A binder for this site on the RNA-binding protein Hfq has to cover a chemically mixed surface. Aromatic and aliphatic side chains on a set of strands lie beside an acidic residue and several basic ones, so the task is to bury the nonpolar part while accommodating both kinds of charge. The starting design is an 84-residue minibinder that meets this surface with its second and third helices.

Target sequence: MPAEKTQNVQDVFLNYIRKNKAPVTIFLVNGVKLQGIVTWFDNFSLLLRRDGHTQLVYKHAISTIMPASPVQLFEPTKEEVEA

Starting design: MTREELFARFLAVLETQEGVSPEFKARMRRDYQADIDQFFAYNGDNPSAEDTADLIEFIEVKTRADAAEYRRQQRGGAAGAANQ

In silico complex, binder last:
């Protein structure tokens, strides 16, 4: 794997918000918005948790993923803040 | 859980899904292996129990949803899925 990343920028972003349990708003292409925490993802989908419920969201249905707080990308590693 | 234990658990979920083709099952098995590889790559050799539970939940939900979508496409084609 390239040393500067394990995958593309989208995967770095998703892994960061997943690992830090960062609240996000997901805007779907059909105009719906969802809020919650991404718990895992793969190349085609992600799982969003909210109020004890989970929902599978296919990436092709997503317009935008907006975190509630600034996202730190391309940091050296997650082991600096692993907890 | 080991990689083998995770894979076996995901296969058990896949085997509960009816009305899916051998090609669908073969794709899901490849996807499970890739998902497990990615999981340990992102979480290291000692993933937390919470992270492991999150992966398991994701795979179980996705397996059921993908199988349901596959069956829906067999009845009405890809356009039928967009009516959700």
């Amino acid at each position: 794997m390239p040393a500067e990343k394990t995958q593309n920028v989208q995967d770095v972003f998703l892994n960061y918000i997943r690992k830090n349990k960062a609240p996000v708003t997901i805007f779907l292409v059909n105009g719906v918005k969802l809020q919650g925490i991404v718990t895992w993802f793969d190349n085609f989908s992600l799982l969003l948790r909210r109020d004890g419920h989970t929902q599978l969201v296919y990436k092709h249905a997503i317009s935008t993923i907006m975190p509630a707080s600034p996202v730190q990308l391309f940091e050296p590693t997650k082991e600096e803040v692993e907890a | 859980m080991t990689r083998e234990e995770l894979f076996a658990r995901f296969l058990a979920v896949l085997e509960t899904q009816e009305g899916v083709s051998p090609e669908f099952k073969a794709r899901m098995r490849r996807d499970y292996q890739a998902d497990i590889d990615q999981f340990f790559a992102y979480n290291g050799d000692n993933p937390s129990a919470e992270d492991t539970a999150d992966l398991i939940e994701f795979i179980e939900v996705k397996t059921r949803a993908d199988a349901a979508e596959y069956r829906r496409q067999q009845r009405g084609g890809a356009a039928g899925a967009a009516n959700q």

All structures and binding outcomes here are computed estimates, and none has been measured. Each round alters the template, the best design so far, and is compared with it. Substitutions are always in the binder, and target residues are labelled as Hfq's.

Round 1 makes Y42->L in helix 2, where the tyrosine rests against Hfq N15, W40 and F41. The ranking is essentially unchanged, and the starting design remains the template. Leucine reaches the same residues, which suggests that neither the ring nor the hydroxyl is needed.

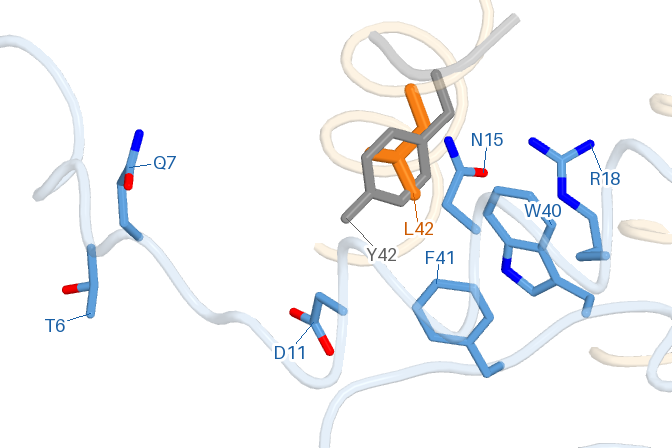
Y42->L near Hfq N15, W40 and F41, with the old side chain gray, the new one orange and target residues blue. These views use one predicted model apiece and draw its polar contacts as dashes; a bond that most other predictions lack is treated as absent in the text.

Round 2 combines L55->A, E57->L and F58->Y in helix 3. L55 lies on Hfq W40, E57 contacts Hfq L47, R49 and T54, and F58 sits among Hfq W40, F41, D42, L46, L47 and L56. The variant ranks far worse and yields no reliable bound structure. Lost packing, a lost salt bridge or a buried hydroxyl could each contribute.

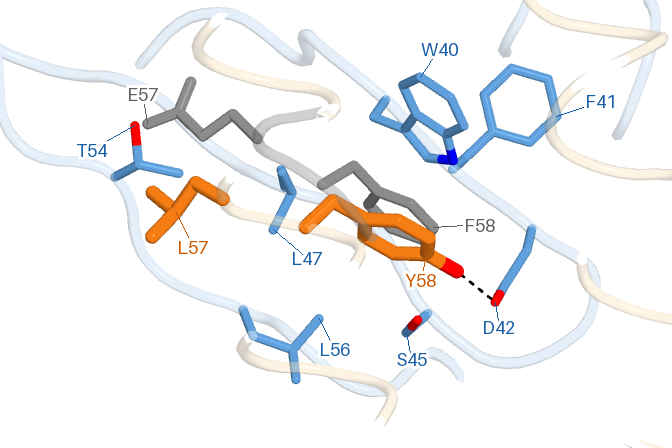
F58->Y and E57->L near Hfq W40, L47, T54 and L56.

In round 3, Y42->L returns alongside N43->D, replacing an asparagine that hydrogen-bonds to Hfq R18. The pair comes out ahead in the prediction and becomes the template. D43 forms salt bridges with Hfq R18 and K19, while binder D51 shifts from R18 to K19, and binder L42 and E57 lose touch with Hfq F41 and T54, respectively. Since the leucine alone is neutral, the gain probably comes from placing a carboxylate beside the basic helix of Hfq.

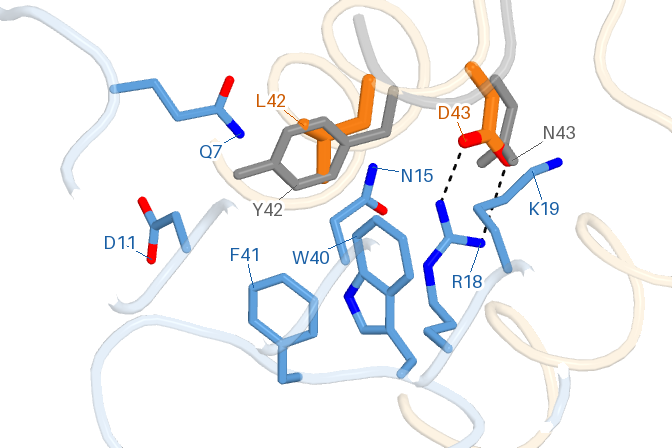
Y42->L and N43->D near Hfq N15, R18, K19 and W40.

Round 4 tests D66->H in helix 3, where the template's aspartate only grazes Hfq Y58. This variant is predicted to bind better, and H66 is carried forward. The histidine's contact with the tyrosine is just as marginal, so the contacts do not explain the gain.

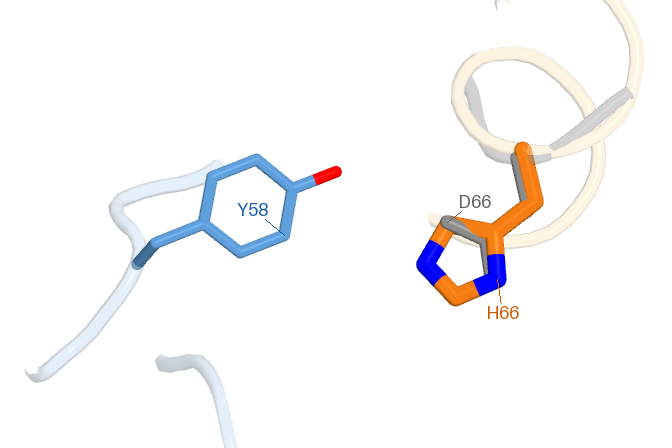
D66->H beside Hfq Y58.

Round 5 applies L55->F to the leucine lying on Hfq W40. The prediction hardly moves, and the template is retained. Phenylalanine also rests on the tryptophan, so the position appears to accept a larger hydrophobic group without benefiting from it.

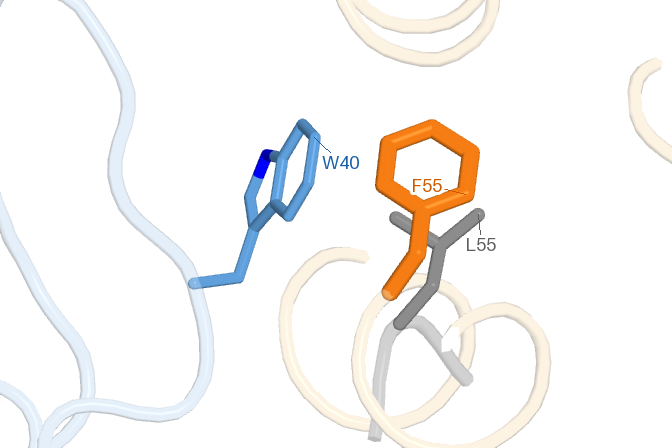
L55->F beside Hfq W40.

Round 6 introduces L42->A, D43->H and E57->L. The original residues respectively contact Hfq N15 and W40, pair with Hfq R18, and reach Hfq L47, R49 and T54. The variant falls far behind in the prediction, with no dependable placement on the target. Removing two acidic groups while shrinking a nonpolar contact is a plausible cause, though the effects cannot be separated.

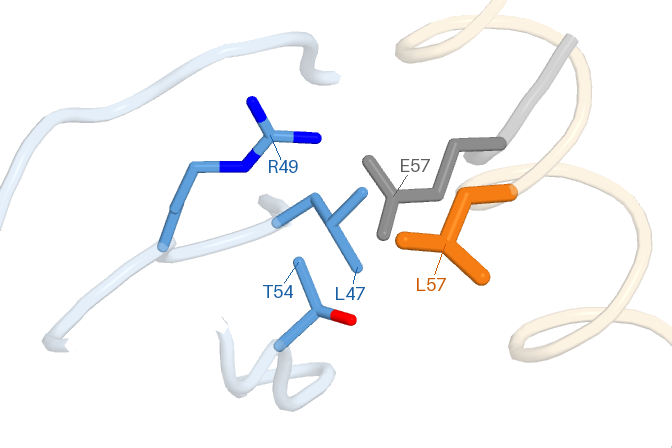
E57->L near Hfq L47, R49 and T54.

Round 7 pairs D43->Y with E57->D, altering the salt-bridge partners of Hfq R18 and R49. Predicted binding is much worse. Y43 hydrogen-bonds to Hfq R18 and lies against it and W40, while the shorter D57 keeps Hfq L47 and R49 but misses T54. Binder D51 also loses Hfq K19. Weaker charge pairing along the basic helix may be responsible, but neither substitution is tested alone.

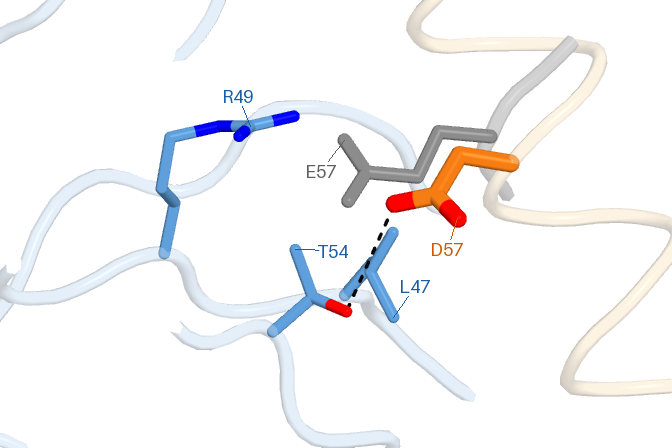
E57->D near Hfq L47, R49 and T54.

In round 8, D51->Q and E57->N replace two acids in helix 3, the first paired with Hfq K19 and K21, the second with Hfq R49. The variant ranks about level with the template, which stays. Q51 makes no persistent contact, and N57 only brushes Hfq L47, R49 and T54. These salt bridges seem dispensable, perhaps because neighboring binder acids serve the same basic residues. Loss of charge at position 57 is therefore unlikely to explain rounds 2 and 6 by itself.

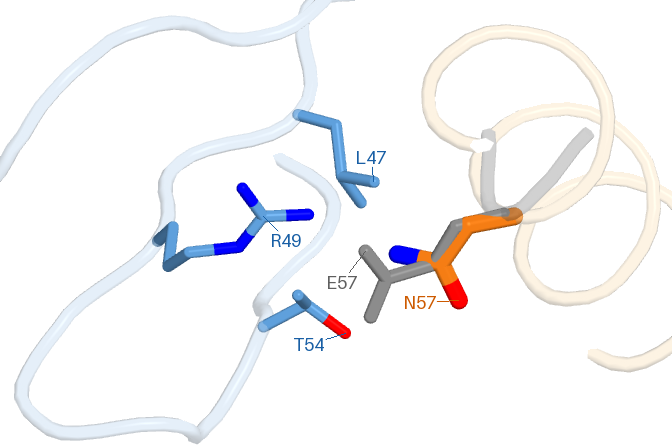
E57->N near Hfq L47, R49 and T54.

Round 9 makes A79->P near the binder's C-terminus, where the alanine has no stable contact with Hfq. The ranking shows no real change, and the proline is not kept. It too stays off the target, although binder L42 loses its contact with Hfq W40. Proline disrupts helices, but this one probably lies too far from the interface to matter.

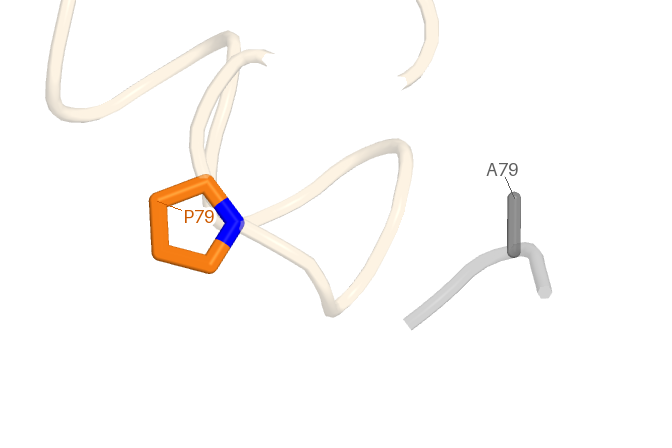
A79->P, with the old binder laid onto the new pose and no target residue close enough to draw.

Round 10 tests K62->E in helix 3, where the lysine forms a salt bridge with Hfq D42. The variant ranks worse. E62 now places a negative charge near that aspartate, most likely turning attraction into repulsion.

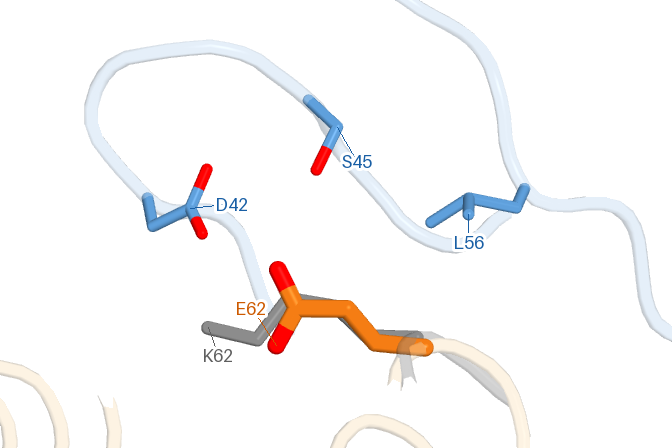
K62->E near Hfq D42, S45 and L56.

Round 11 combines L42->S, D51->Y and K62->F. L42 touches Hfq N15 and W40, D51 pairs with Hfq K19 and K21, and K62 pairs with Hfq D42. The result ranks far below the template, and no credible complex emerges. Given round 8, the charge of D51 is an unlikely sole cause; reduced packing at 42, added bulk at 51 and loss of the lysine all remain candidates.

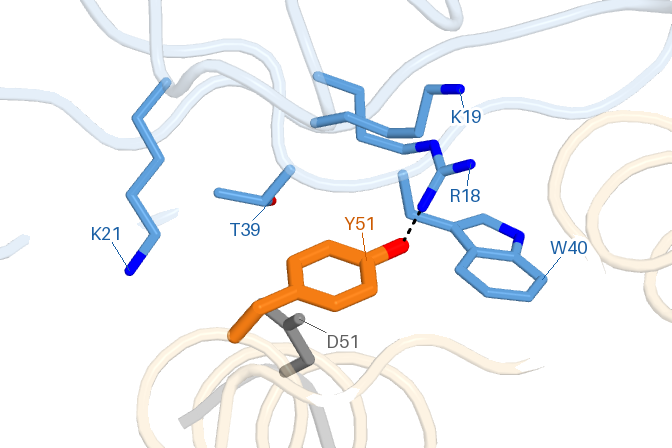
D51->Y near Hfq R18, K19, K21 and W40.

Round 12 joins D43->Y to E57->F, again changing the residues that face Hfq R18 and R49. This pair is predicted to bind far worse, and its position on Hfq is uncertain. Sharing Y43 with round 7 casts suspicion on the loss of the aspartate, although a bulky ring at 57 may also fit poorly.

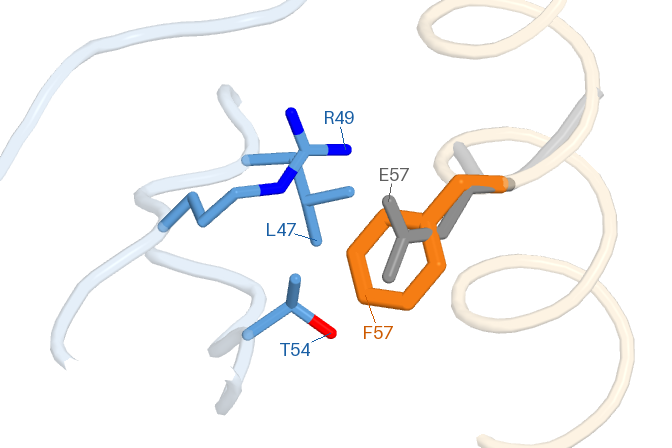
E57->F near Hfq L47, R49 and T54, with the variant laid onto the earlier design's pose.

Round 13 places L55->R at the contact with Hfq W40. The variant comes out far behind in the prediction. Arginine still lies on the tryptophan and binder L42 gains Hfq F41, but binder D51 loses Hfq K19. The likely costs are partial burial of a charge and its approach to an already basic part of the target.

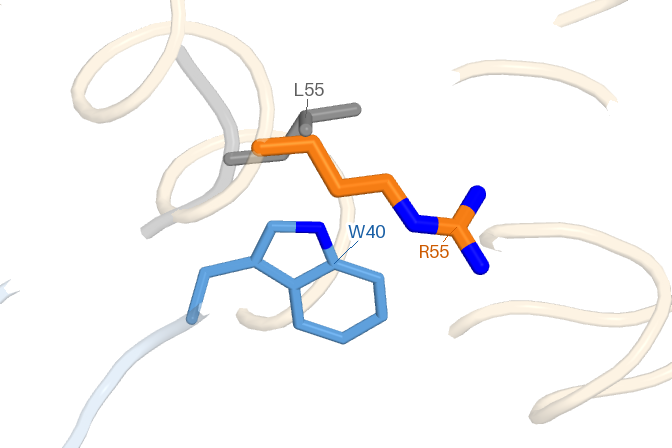
L55->R beside Hfq W40.

Round 14 makes D54->W and V61->M in helix 3. The aspartate touches Hfq T39 and pairs with Hfq K21 and R49, while the valine rests on Hfq L47. Together they rank worse. W54 lies against the aspartate's former partners without salt bridges, M61 extends to Hfq T54, and binder D51 loses Hfq K19. The added bulk apparently fails to offset the lost charge pairs, though either substitution could be at fault.

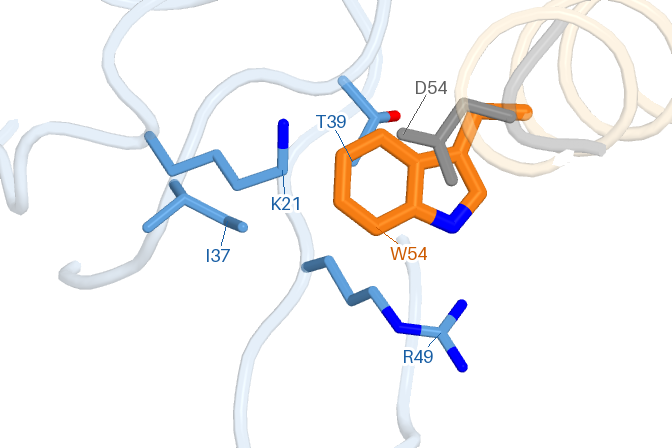
D54->W near Hfq K21, T39 and R49.

Round 15 couples L55->I, at the contact with Hfq W40, to F58->H, in the middle of the nonpolar patch. The prediction puts this variant far behind. I55 still meets Hfq W40 and binder L42 gains Hfq F41, but H58 keeps only Hfq W40, L46 and L47, losing F41, D42 and L56. A smaller, more polar ring probably covers the patch poorly, and β-branched isoleucine may also suit the helix less well.

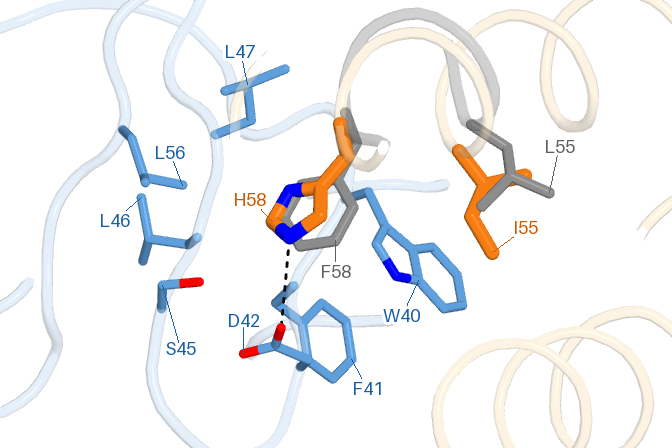
F58->H and L55->I near Hfq W40, F41, L46, L47 and L56.

Round 16 tries L55->K, again at the leucine on Hfq W40. It ranks much worse. Lysine maintains the contact, so touching the tryptophan is evidently not enough. Taken with the arginine and phenylalanine results, this suggests that the position needs a hydrophobic side chain and rejects positive charge.

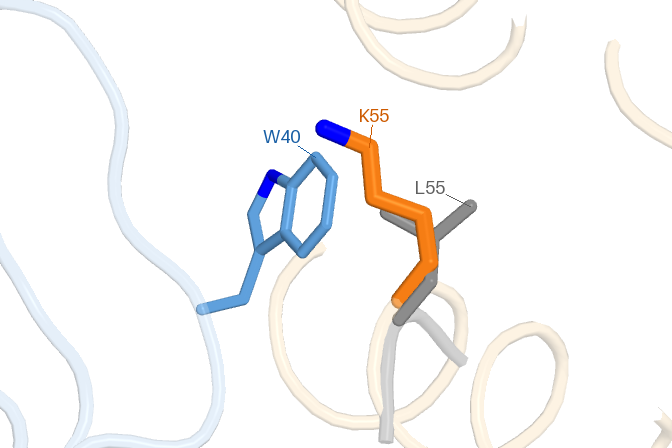
L55->K beside Hfq W40.

Round 17 brings together L42->T, D54->S and L55->I. Both leucines touch Hfq W40, L42 also meets Hfq N15, and D54 contacts Hfq K21, T39 and R49. Binding is predicted to be far worse. T42 only skims Hfq N15, S54 keeps just Hfq T39, I55 stays on Hfq W40, and binder D51 loses Hfq K19. Thinner cover for the tryptophan and fewer charge pairs may act together.

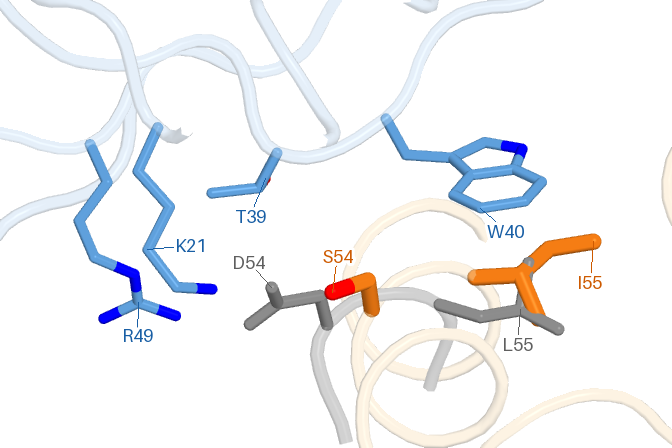
D54->S and L55->I near Hfq K21, T39, W40 and R49.

Round 18 combines D35->N, Q73->R and Q74->M. D35 in helix 2 sits near the like-charged Hfq D42, and neither glutamine in helix 3 has a lasting target contact. The variant comes out ahead in the prediction and becomes the template. N35 hydrogen-bonds to Hfq W40 and D42, and binder Q38 gains a hydrogen bond to the backbone of Hfq F41. Binder F58 loses that phenylalanine, binder D31 comes near Hfq D42, and R73 and M74 remain off the target. Exchanging repulsion for hydrogen bonds at 35 is a plausible explanation, but no variant isolates it.

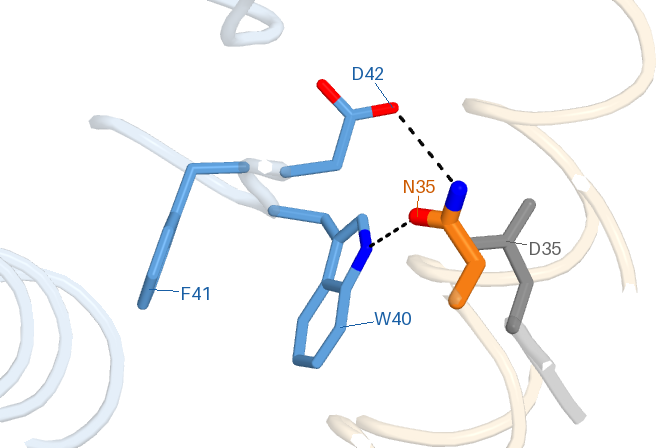
D35->N near Hfq W40, F41 and D42.

The best design overall is that of round 18, carrying D35->N, Y42->L, N43->D, D66->H, Q73->R and Q74->M. It ranks far better than the starting design, and its interface is predicted with confidence.

Final design: MTREELFARFLAVLETQEGVSPEFKARMRRDYQANIDQFFALDGDNPSAEDTADLIEFIEVKTRAHAAEYRRRMRGGAAGAANQ

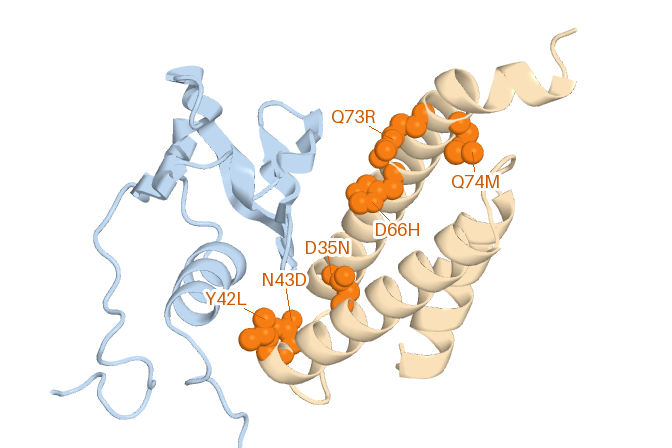
The final complex, with Hfq pale blue, the binder pale orange and side chains that differ from the start as orange spheres.

For this target, the predictions favor a hydrophobic center with matched charges around it. Binder F39, L42, L55 and F58 cover Hfq W40, and F58 and V61 extend that cover to Hfq L47. Position 55 accepts leucine or phenylalanine, position 42 accepts leucine or tyrosine, and position 58 appears best left as phenylalanine, although it is only varied in combination. At the edges, the predictions favor aspartate at 43 facing Hfq R18 and K19, lysine at 62 facing Hfq D42, histidine at 66 near Hfq Y58 and, more tentatively, asparagine at 35 and an acid at 54. The acids at 51 and 57 can give way to amides together. The changes to avoid are a positive charge at 55, a negative charge at 62, and combinations that strip nonpolar cover from Hfq W40 or take the carboxylate from binder position 43.